Researcher: The target is a PIN domain-containing protein from Bacteroidota: MGSRYLLDSNTVIDYVGELLPEPVAMTLDSMFNEELNISIVVYIEVLGFNGRIESMKRLQAFLDMGSIYYVNRIVALQTIAIRKKHKIKLPDAIIAATAMVHNFTLLTRNTSDFKKIEGLLIANPHEL

The starting nanobody, numbered sequentially along its chain, is: EVQLVESGGGLVQAGGSLRLSCVASGISDSDPTMAWYRQPPGNERDWVATINFDFTIAADSVKGRFTVSRDNAKNTLYLQMNSLEPEDTATYYCWDRKNKIWGQGTLVTVSS

Folding the sequences together gives this model.
Amino acid sequence: MGSRYLLDSNTVIDYVGELLPEPVAMTLDSMFNEELNISIVVYIEVLGFNGRIESMKRLQAFLDMGSIYYVNRIVALQTIAIRKKHKIKLPDAIIAATAMVHNFTLLTRNTSDFKKIEGLLIANPHEL
Amino acid sequence: EVQLVESGGGLVQAGGSLRLSCVASGISDSDPTMAWYRQPPGNERDWVATINFDFTIAADSVKGRFTVSRDNAKNTLYLQMNSLEPEDTATYYCWDRKNKIWGQGTLVTVSS
Repeated sequence: MGSRYLLDSNTVIDYVGELLPEPVAMTLDSMFNEELNISIVVYIEVLGFNGRIESMKRLQAFLDMGSIYYVNRIVALQTIAIRKKHKIKLPDAIIAATAMVHNFTLLTRNTSDFKKIEGLLIANPHEL
Repeated sequence: EVQLVESGGGLVQAGGSLRLSCVASGISDSDPTMAWYRQPPGNERDWVATINFDFTIAADSVKGRFTVSRDNAKNTLYLQMNSLEPEDTATYYCWDRKNKIWGQGTLVTVSS
């Protein structure tokens, strides 16, 4: 399927950290080799963590290979609309809005947190 | 040559705890990617948990009950299993991603 994906923070950490079962990791290898889309919020959340130097270097190298999507006015307005309808934390609302504005499917293992948002496409990495 | 030897399995009552160990020899990386899998009787191996450096993840079925950890000084991978259920009955295997090597397994039986 020709879906385009936007990654949440856990998906980045799980993938770069080599934490995923091999079949899941191989599927993601193929997807991310073609296209890697990252919200600026995810970039900040992941790299704002105080981990080991080697772990943080791997995370930064991975994220820097991706297309980084910033919070422009259109994303901000979509975020506002989401937050008026749903009780959702600001970072999650921005990530959801970014996916909706750019026609991405949000790749997250925390699907229950996002399912209530109408029009948001969601996929779980473990279920692809 | 990499070898993995699991231990710590046994019979335990539901609600109990066990700690499994996997001693690795021949591993050159200080924090290699390693995982626990389990094979329930008559079923295929299922992923349980993975560790790499300071990152860990566990399968939803064991999240909050099982914790993977590592002691690099002893080249030993651990699986702390709490709140055990009969469904956790399986042979537990240690796995090294880099070398694609399995241990021999250690049997865990959870009685009700």

Modeller: All structures and binding outcomes here are computed predictions, not measurements.

Researcher: The first mutant changes binder phenylalanine 55 to methionine. In CDR2, the ring packs against target Ile13, Leu19, Phe49, Ser55 and Leu59. What happens?

Modeller: The modelled interaction gets weaker, so the starting design remains the incumbent. No reliable pose emerges, but a flexible chain may fill this largely hydrophobic patch less well than a ring.

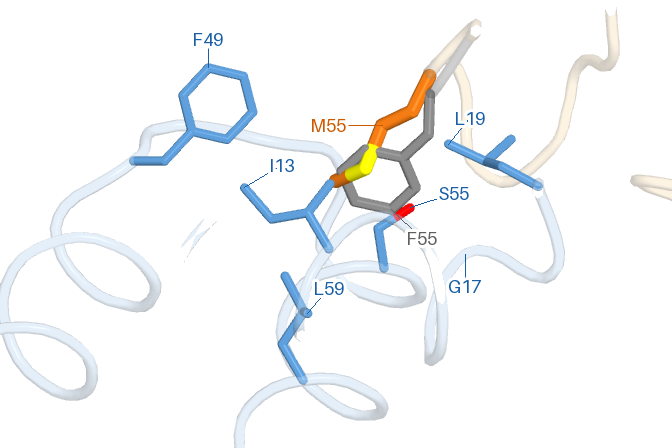
Phenylalanine 55 to methionine, overlaid on the earlier pose, with the old side chain gray, the new one orange, and target residues including Ile13, Leu19 and Phe49 blue. Here and below, any dashes link polar atoms that lie close in one sampled model; only those that persist from model to model count as bonds in the text.

Researcher: What about threonine 50 to leucine, isoleucine 51 to valine and phenylalanine 53 to tryptophan, all in CDR2? Thr50 packs against target Leu19 and hydrogen-bonds to its backbone, Ile51 grazes that leucine, and Phe53 rests on target Arg52.

Modeller: This mutant comes out behind in the prediction and cannot be placed with confidence. Leucine lacks threonine's hydrogen-bonding hydroxyl, which may matter, though any of the changes could be responsible.

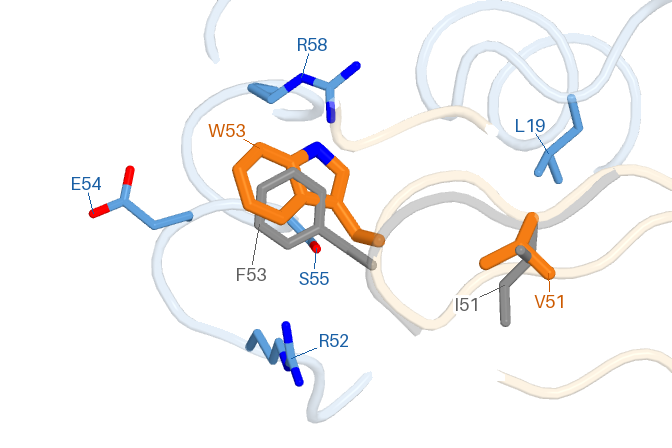
Phenylalanine 53 to tryptophan and isoleucine 51 to valine, overlaid on the earlier pose near target Leu19 and Arg52.

Researcher: And threonine 56 to serine? This CDR2 residue only brushes target Leu19.

Modeller: Predicted affinity rises, making this the incumbent. Ser56 is just as peripheral, but binder Asn52 now bonds to the backbone of target Gly17 and packs against Leu19, giving up its Gly17 packing and its bond to target Arg58. Binder Thr33 loses its bond to target Glu18. Removing a methyl perhaps lets the loop settle differently.

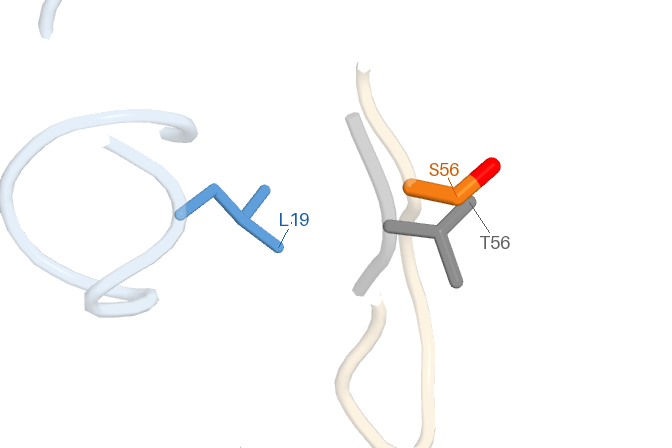
Threonine 56 to serine, beside target Leu19.

Researcher: Next come threonine 33 to isoleucine, phenylalanine 53 to glutamate and aspartate 54 to glutamate. Thr33, in CDR1, lightly touches target Gly17 and Glu18. Phe53 and Asp54 lie against target Arg52, with Asp54 hydrogen-bonding to its backbone and to target Ser55.

Modeller: That is a far poorer predicted binder. With no trustworthy pose, there are no contacts to explain why.

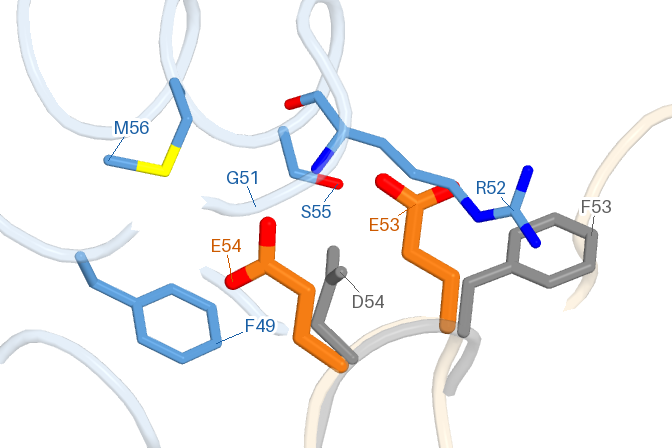
Aspartate 54 to glutamate and phenylalanine 53 to glutamate, overlaid on the earlier pose near target Phe49, Arg52 and Ser55.

Researcher: How does asparagine 52 to serine fare? That CDR2 asparagine holds the backbone of target Gly17 and leans on Leu19.

Modeller: Predicted affinity falls sharply, and the pose is uncertain. Serine may be too short to make the same hydrogen bond.

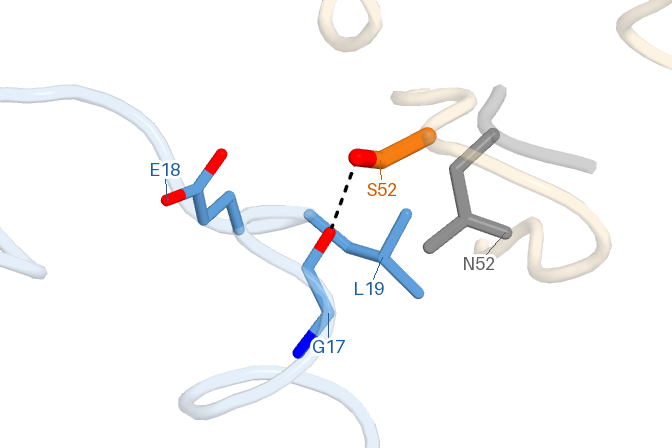
Asparagine 52 to serine, with target Gly17, Glu18 and Leu19.

Researcher: Suppose threonine 33 to isoleucine and aspartate 54 to glutamate come with isoleucine 57 to alanine. The first two start from the same contacts as before, and CDR2's Ile57 packs against target Leu19 and Arg109.

Modeller: The modelled interaction gets much stronger, and all three are carried forward. Ile33 packs against target Glu18. Glu54 keeps aspartate's contacts, adding a salt bridge to target Arg52 and packing against Phe49. Ala57 retains only target Leu19, while the backbone of binder Ala58 bonds to target Arg109, and binder Asp60 to target Asn124. Glutamate's reach and the room left by alanine plausibly help, but neither is tested alone.

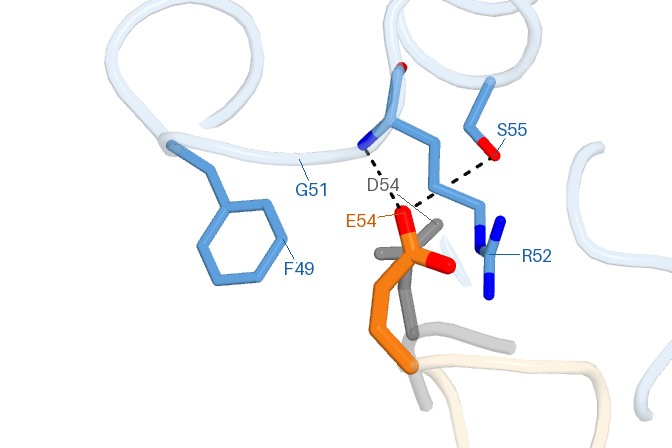
Aspartate 54 to glutamate, among target Phe49, Gly51, Arg52 and Ser55.

Researcher: Now take phenylalanine 53 to glutamate with lysine 98 to arginine. Phe53 sits against target Arg52, while Lys98, in CDR3, has no steady partner.

Modeller: The pair comes out ahead in the prediction and joins the incumbent. Glu53 still packs against target Arg52, Arg98 forms a salt bridge with target Glu18, and binder Arg97 gains a bond to the backbone of target Leu20. Better charge pairing could explain a benefit from either change. The incumbent now holds all three changes of the fourth mutant, so their effect seems to depend on their surroundings.

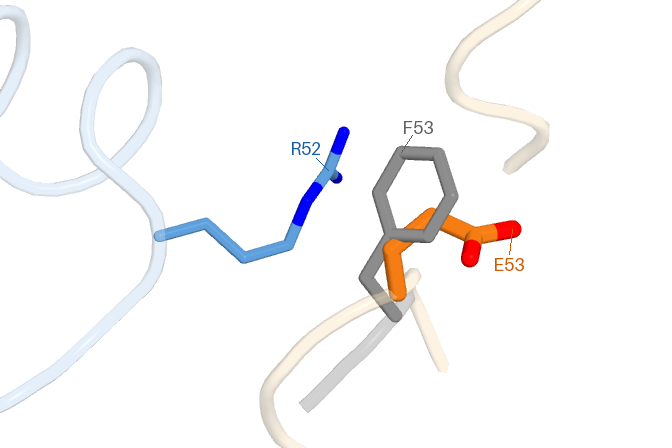
Phenylalanine 53 to glutamate, beside target Arg52.

Researcher: What of alanine 58 to asparagine with arginine 97 to tyrosine? Ala58's backbone bonds to target Arg109. Arg97, in CDR3, packs and forms a salt bridge with target Glu18, besides bonding to Leu20's backbone.

Modeller: Together they are predicted to destabilize the complex. Asn58 loses the backbone bond. Tyr97 lies along target Leu19, Leu20 and Pro21 and bonds to Leu19's backbone, while binder Thr50 loses its bond there. The new packing apparently fails to repay the lost polar contacts.

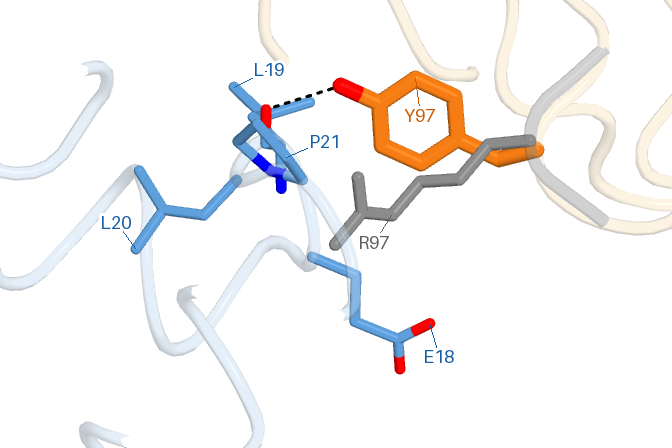
Arginine 97 to tyrosine near target Glu18 through Pro21, with the old binder overlaid on the new pose.

Researcher: Another mutant combines isoleucine 51 to leucine, glutamate 53 to lysine and arginine 97 to phenylalanine. The old residues respectively skim target Leu19, rest on Arg52, and hold Glu18 and Leu20.

Modeller: The modelled interaction gets much weaker. Leu51 stays marginal, Lys53 puts a positive charge beside target Arg52, and Phe97 packs against target Leu20 and Pro21. Both CDR3 salt bridges to target Glu18 disappear, so poorer electrostatics is a likely cause.

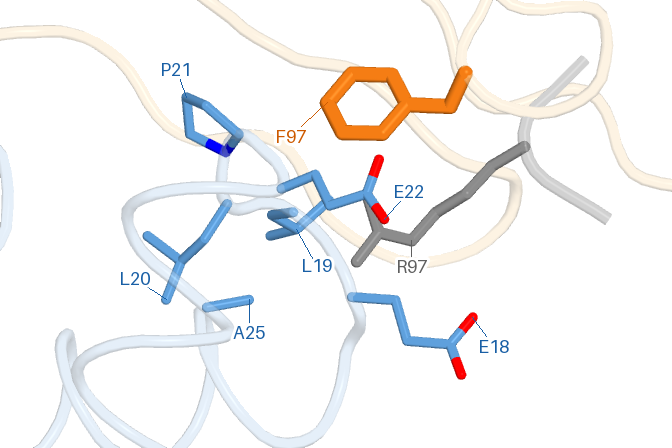
Arginine 97 to phenylalanine, with target Glu18, Leu20 and Pro21.

Researcher: And lysine 100 to isoleucine alone? This CDR3 lysine forms a salt bridge with target Glu22.

Modeller: It comes out far behind in the prediction. Ile100 finds no lasting contact, and binder Ala58 and Asp60 lose their links to target Arg109. The position appears to need a charge that complements the glutamate.

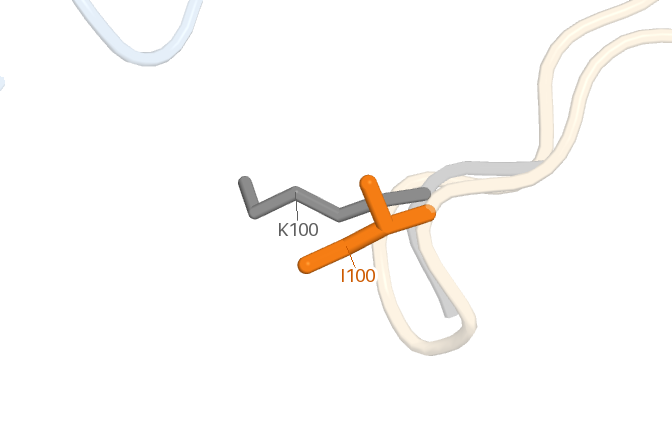
Lysine 100 to isoleucine, with the old binder overlaid on the new pose and no target residue close enough to draw.

Researcher: Consider phenylalanine 55 to serine with alanine 59 to arginine. Phe55 now packs against target Ile13 and Phe49, and Ala59 just reaches target Arg109.

Modeller: Predicted affinity falls. Ser55 merely grazes target Leu19, and Arg59 gains no firm contact. Losing the ring's hydrophobic packing is the likelier cause, though the changes aren't separated.

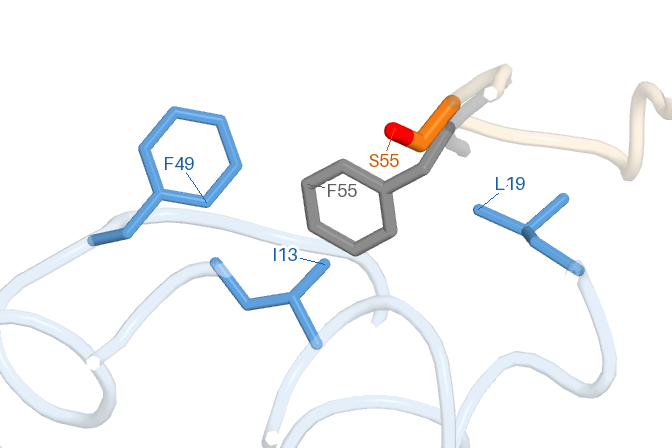
Phenylalanine 55 to serine, with target Ile13, Leu19 and Phe49.

Researcher: What about phenylalanine 55 to tryptophan, at that same patch, plus serine 56 to proline, where serine brushes target Leu19?

Modeller: This is a much poorer predicted binder. Trp55 touches target Ile13, Gly17, Ser55 and Leu59 but leaves Phe49, and Pro56 makes only glancing contacts. Binder Thr50 loses its hydrogen bond, and framework Trp47 leaves target Pro21. The larger ring or the rigid proline may shift the binder.

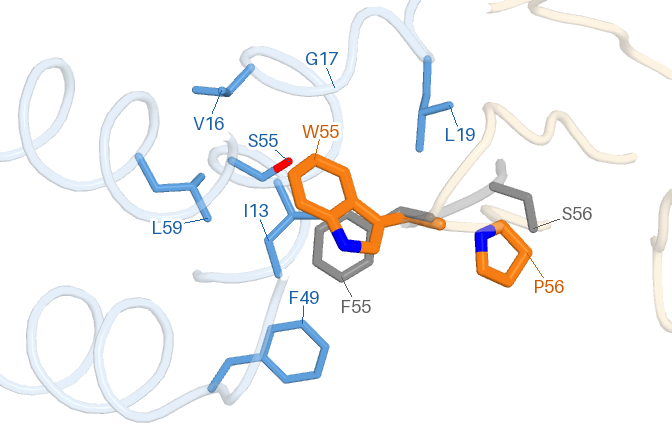
Phenylalanine 55 to tryptophan and serine 56 to proline, near target Ile13, Gly17, Phe49 and Leu59.

Researcher: Then glutamate 53 to leucine with phenylalanine 55 to tyrosine? Glu53 lies on target Arg52, and Phe55 on target Ile13 and Phe49.

Modeller: They are predicted to destabilize the complex greatly. Tyr55 keeps both ring contacts, but Leu53 hardly meets target Arg52, and binder Glu54 slips off target Phe49 and Gly51. Removing an acid near arginine, or putting a hydroxyl in a hydrophobic patch, could each be costly.

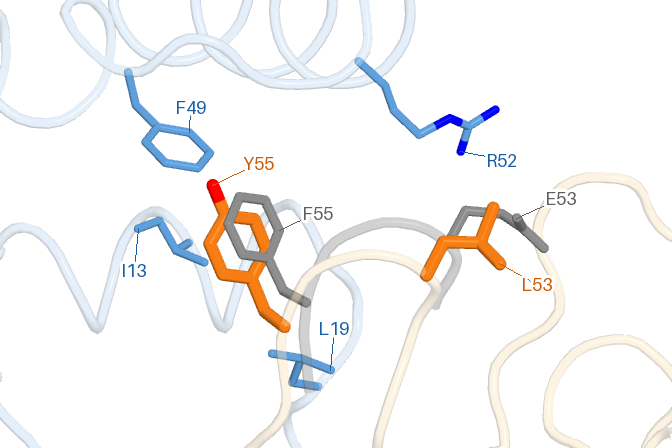
Phenylalanine 55 to tyrosine and glutamate 53 to leucine, with target Ile13, Phe49 and Arg52.

Researcher: How does threonine 50 to aspartate do? Thr50 has both packing and a hydrogen bond with target Leu19.

Modeller: Predicted affinity falls steeply. Asp50 keeps the packing without the backbone bond, and binder Ala57 comes away from that leucine. A charge probably sits badly against this nonpolar side chain.

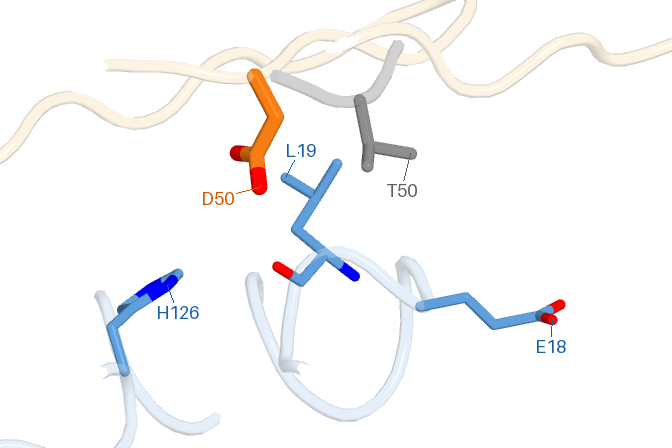
Threonine 50 to aspartate, with target Glu18, Leu19 and His126.

Researcher: And threonine 50 to isoleucine, starting from the same contacts?

Modeller: The modelled interaction again gets far weaker. Ile50 also packs against target Leu19 without bonding to it. Since charged and hydrophobic replacements both suffer, threonine's hydroxyl looks important.

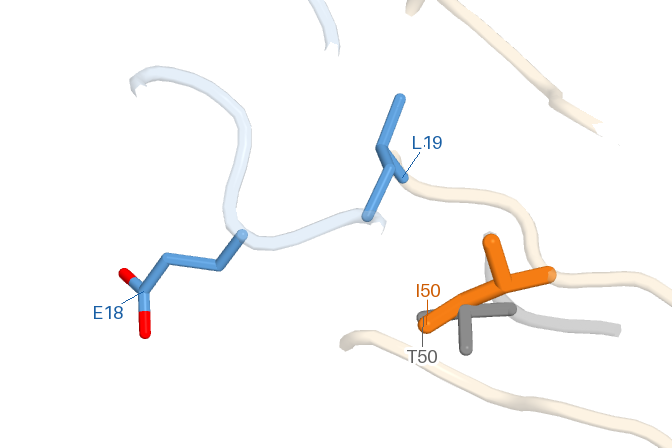
Threonine 50 to isoleucine, beside target Glu18 and Leu19.

Researcher: Next is phenylalanine 55 to tyrosine with alanine 58 to phenylalanine. Phe55 contacts target Ile13 and Phe49, and Ala58's backbone holds target Arg109.

Modeller: The mutant comes out behind in the prediction. Phe58 preserves the backbone bond but adds no contact, while binder Tyr55 and Glu54 both lose target Phe49. Tyrosine may fit less well, although it is again not changed alone.

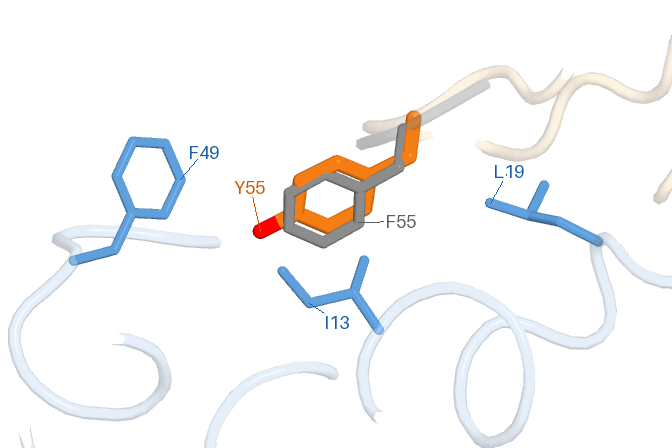
Phenylalanine 55 to tyrosine, near target Ile13, Leu19 and Phe49.

Researcher: What does arginine 97 to lysine do? Arg97 pairs with target Glu18 and bonds to Leu20's backbone.

Modeller: Predicted affinity is about unchanged, and the incumbent stays. Lys97 trades those contacts for a bond to the backbone of target Glu18, and binder Lys100 loses its bridge to target Glu22. The contacts don't explain this tolerance; perhaps positive charge near these acids matters more than exact pairing.

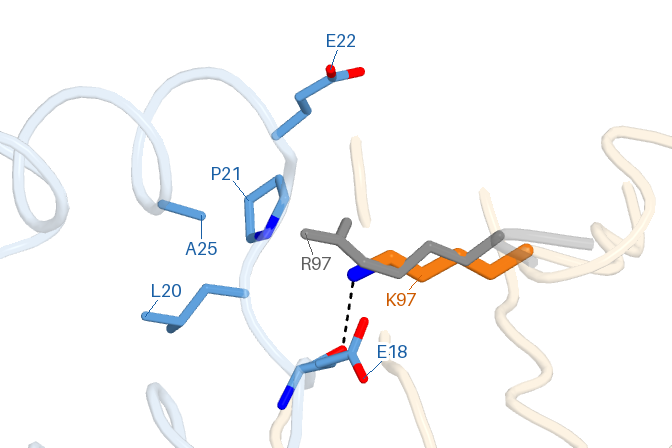
Arginine 97 to lysine, with target Glu18, Leu20 and Glu22.

Researcher: And glutamate 53 to aspartate with alanine 58 to isoleucine? Glu53 rests on target Arg52, and Ala58 bonds to target Arg109.

Modeller: That gives a poorer predicted binder. Asp53 scarcely reaches its arginine. Ile58 keeps the backbone bond, but binder Asp60 loses its salt bridge to target Arg109. Either the shorter acid or the added bulk may be responsible.

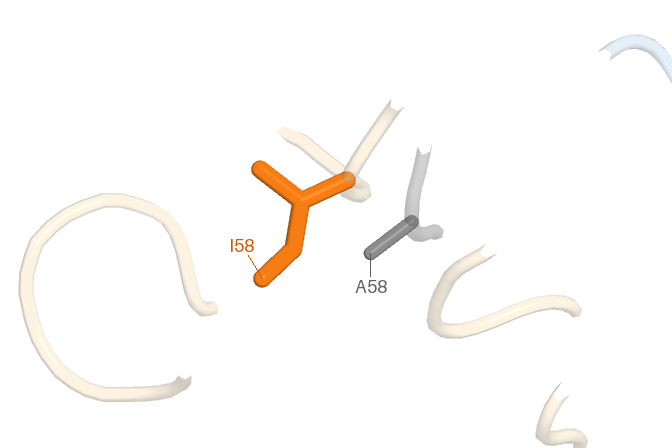
Alanine 58 to isoleucine, with no target residue near enough to draw.

Researcher: Which design is best overall?

Modeller: The seventh mutant, a far better predicted binder than the start, with a confidently modelled interface. It carries Ile33, Glu53, Glu54, Ser56, Ala57 and Arg98: EVQLVESGGGLVQAGGSLRLSCVASGISDSDPIMAWYRQPPGNERDWVATINEEFSAAADSVKGRFTVSRDNAKNTLYLQMNSLEPEDTATYYCWDRRNKIWGQGTLVTVSS

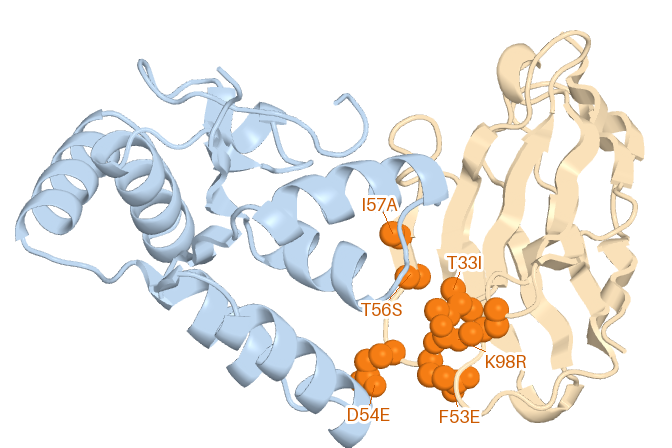
The final complex, with the target pale blue, the binder pale orange and side chains that differ from the start as orange spheres.

Researcher: So what does this target want from a binder?

Modeller: The predictions favor a CDR2 that combines hydrogen bonds with close packing: Thr50 and Asn52 bonding to the backbone of target Leu19 and Gly17, and Phe55 against target Ile13 and Phe49. Framework Trp47 adds packing against target Pro21 and His126, and binder Ile33 against target Glu18.

They also favor matched charges. Binder glutamates at 53 and 54 face target Arg52, binder Asp31 and Asp60 pair with target Arg58 and Arg109, and positive side chains at 97, 98 and 100 face target Glu18 and Glu22. Small residues seem to suit binder positions 56 to 58, though of the retained changes only Ser56 is tested alone.

On the binder, the predictions argue against replacing Thr50, Asn52 or Phe55, or making Lys100 hydrophobic. Less directly, the combined mutants suggest avoiding a positive charge at 53, bulk at 58 and an aromatic ring at 97.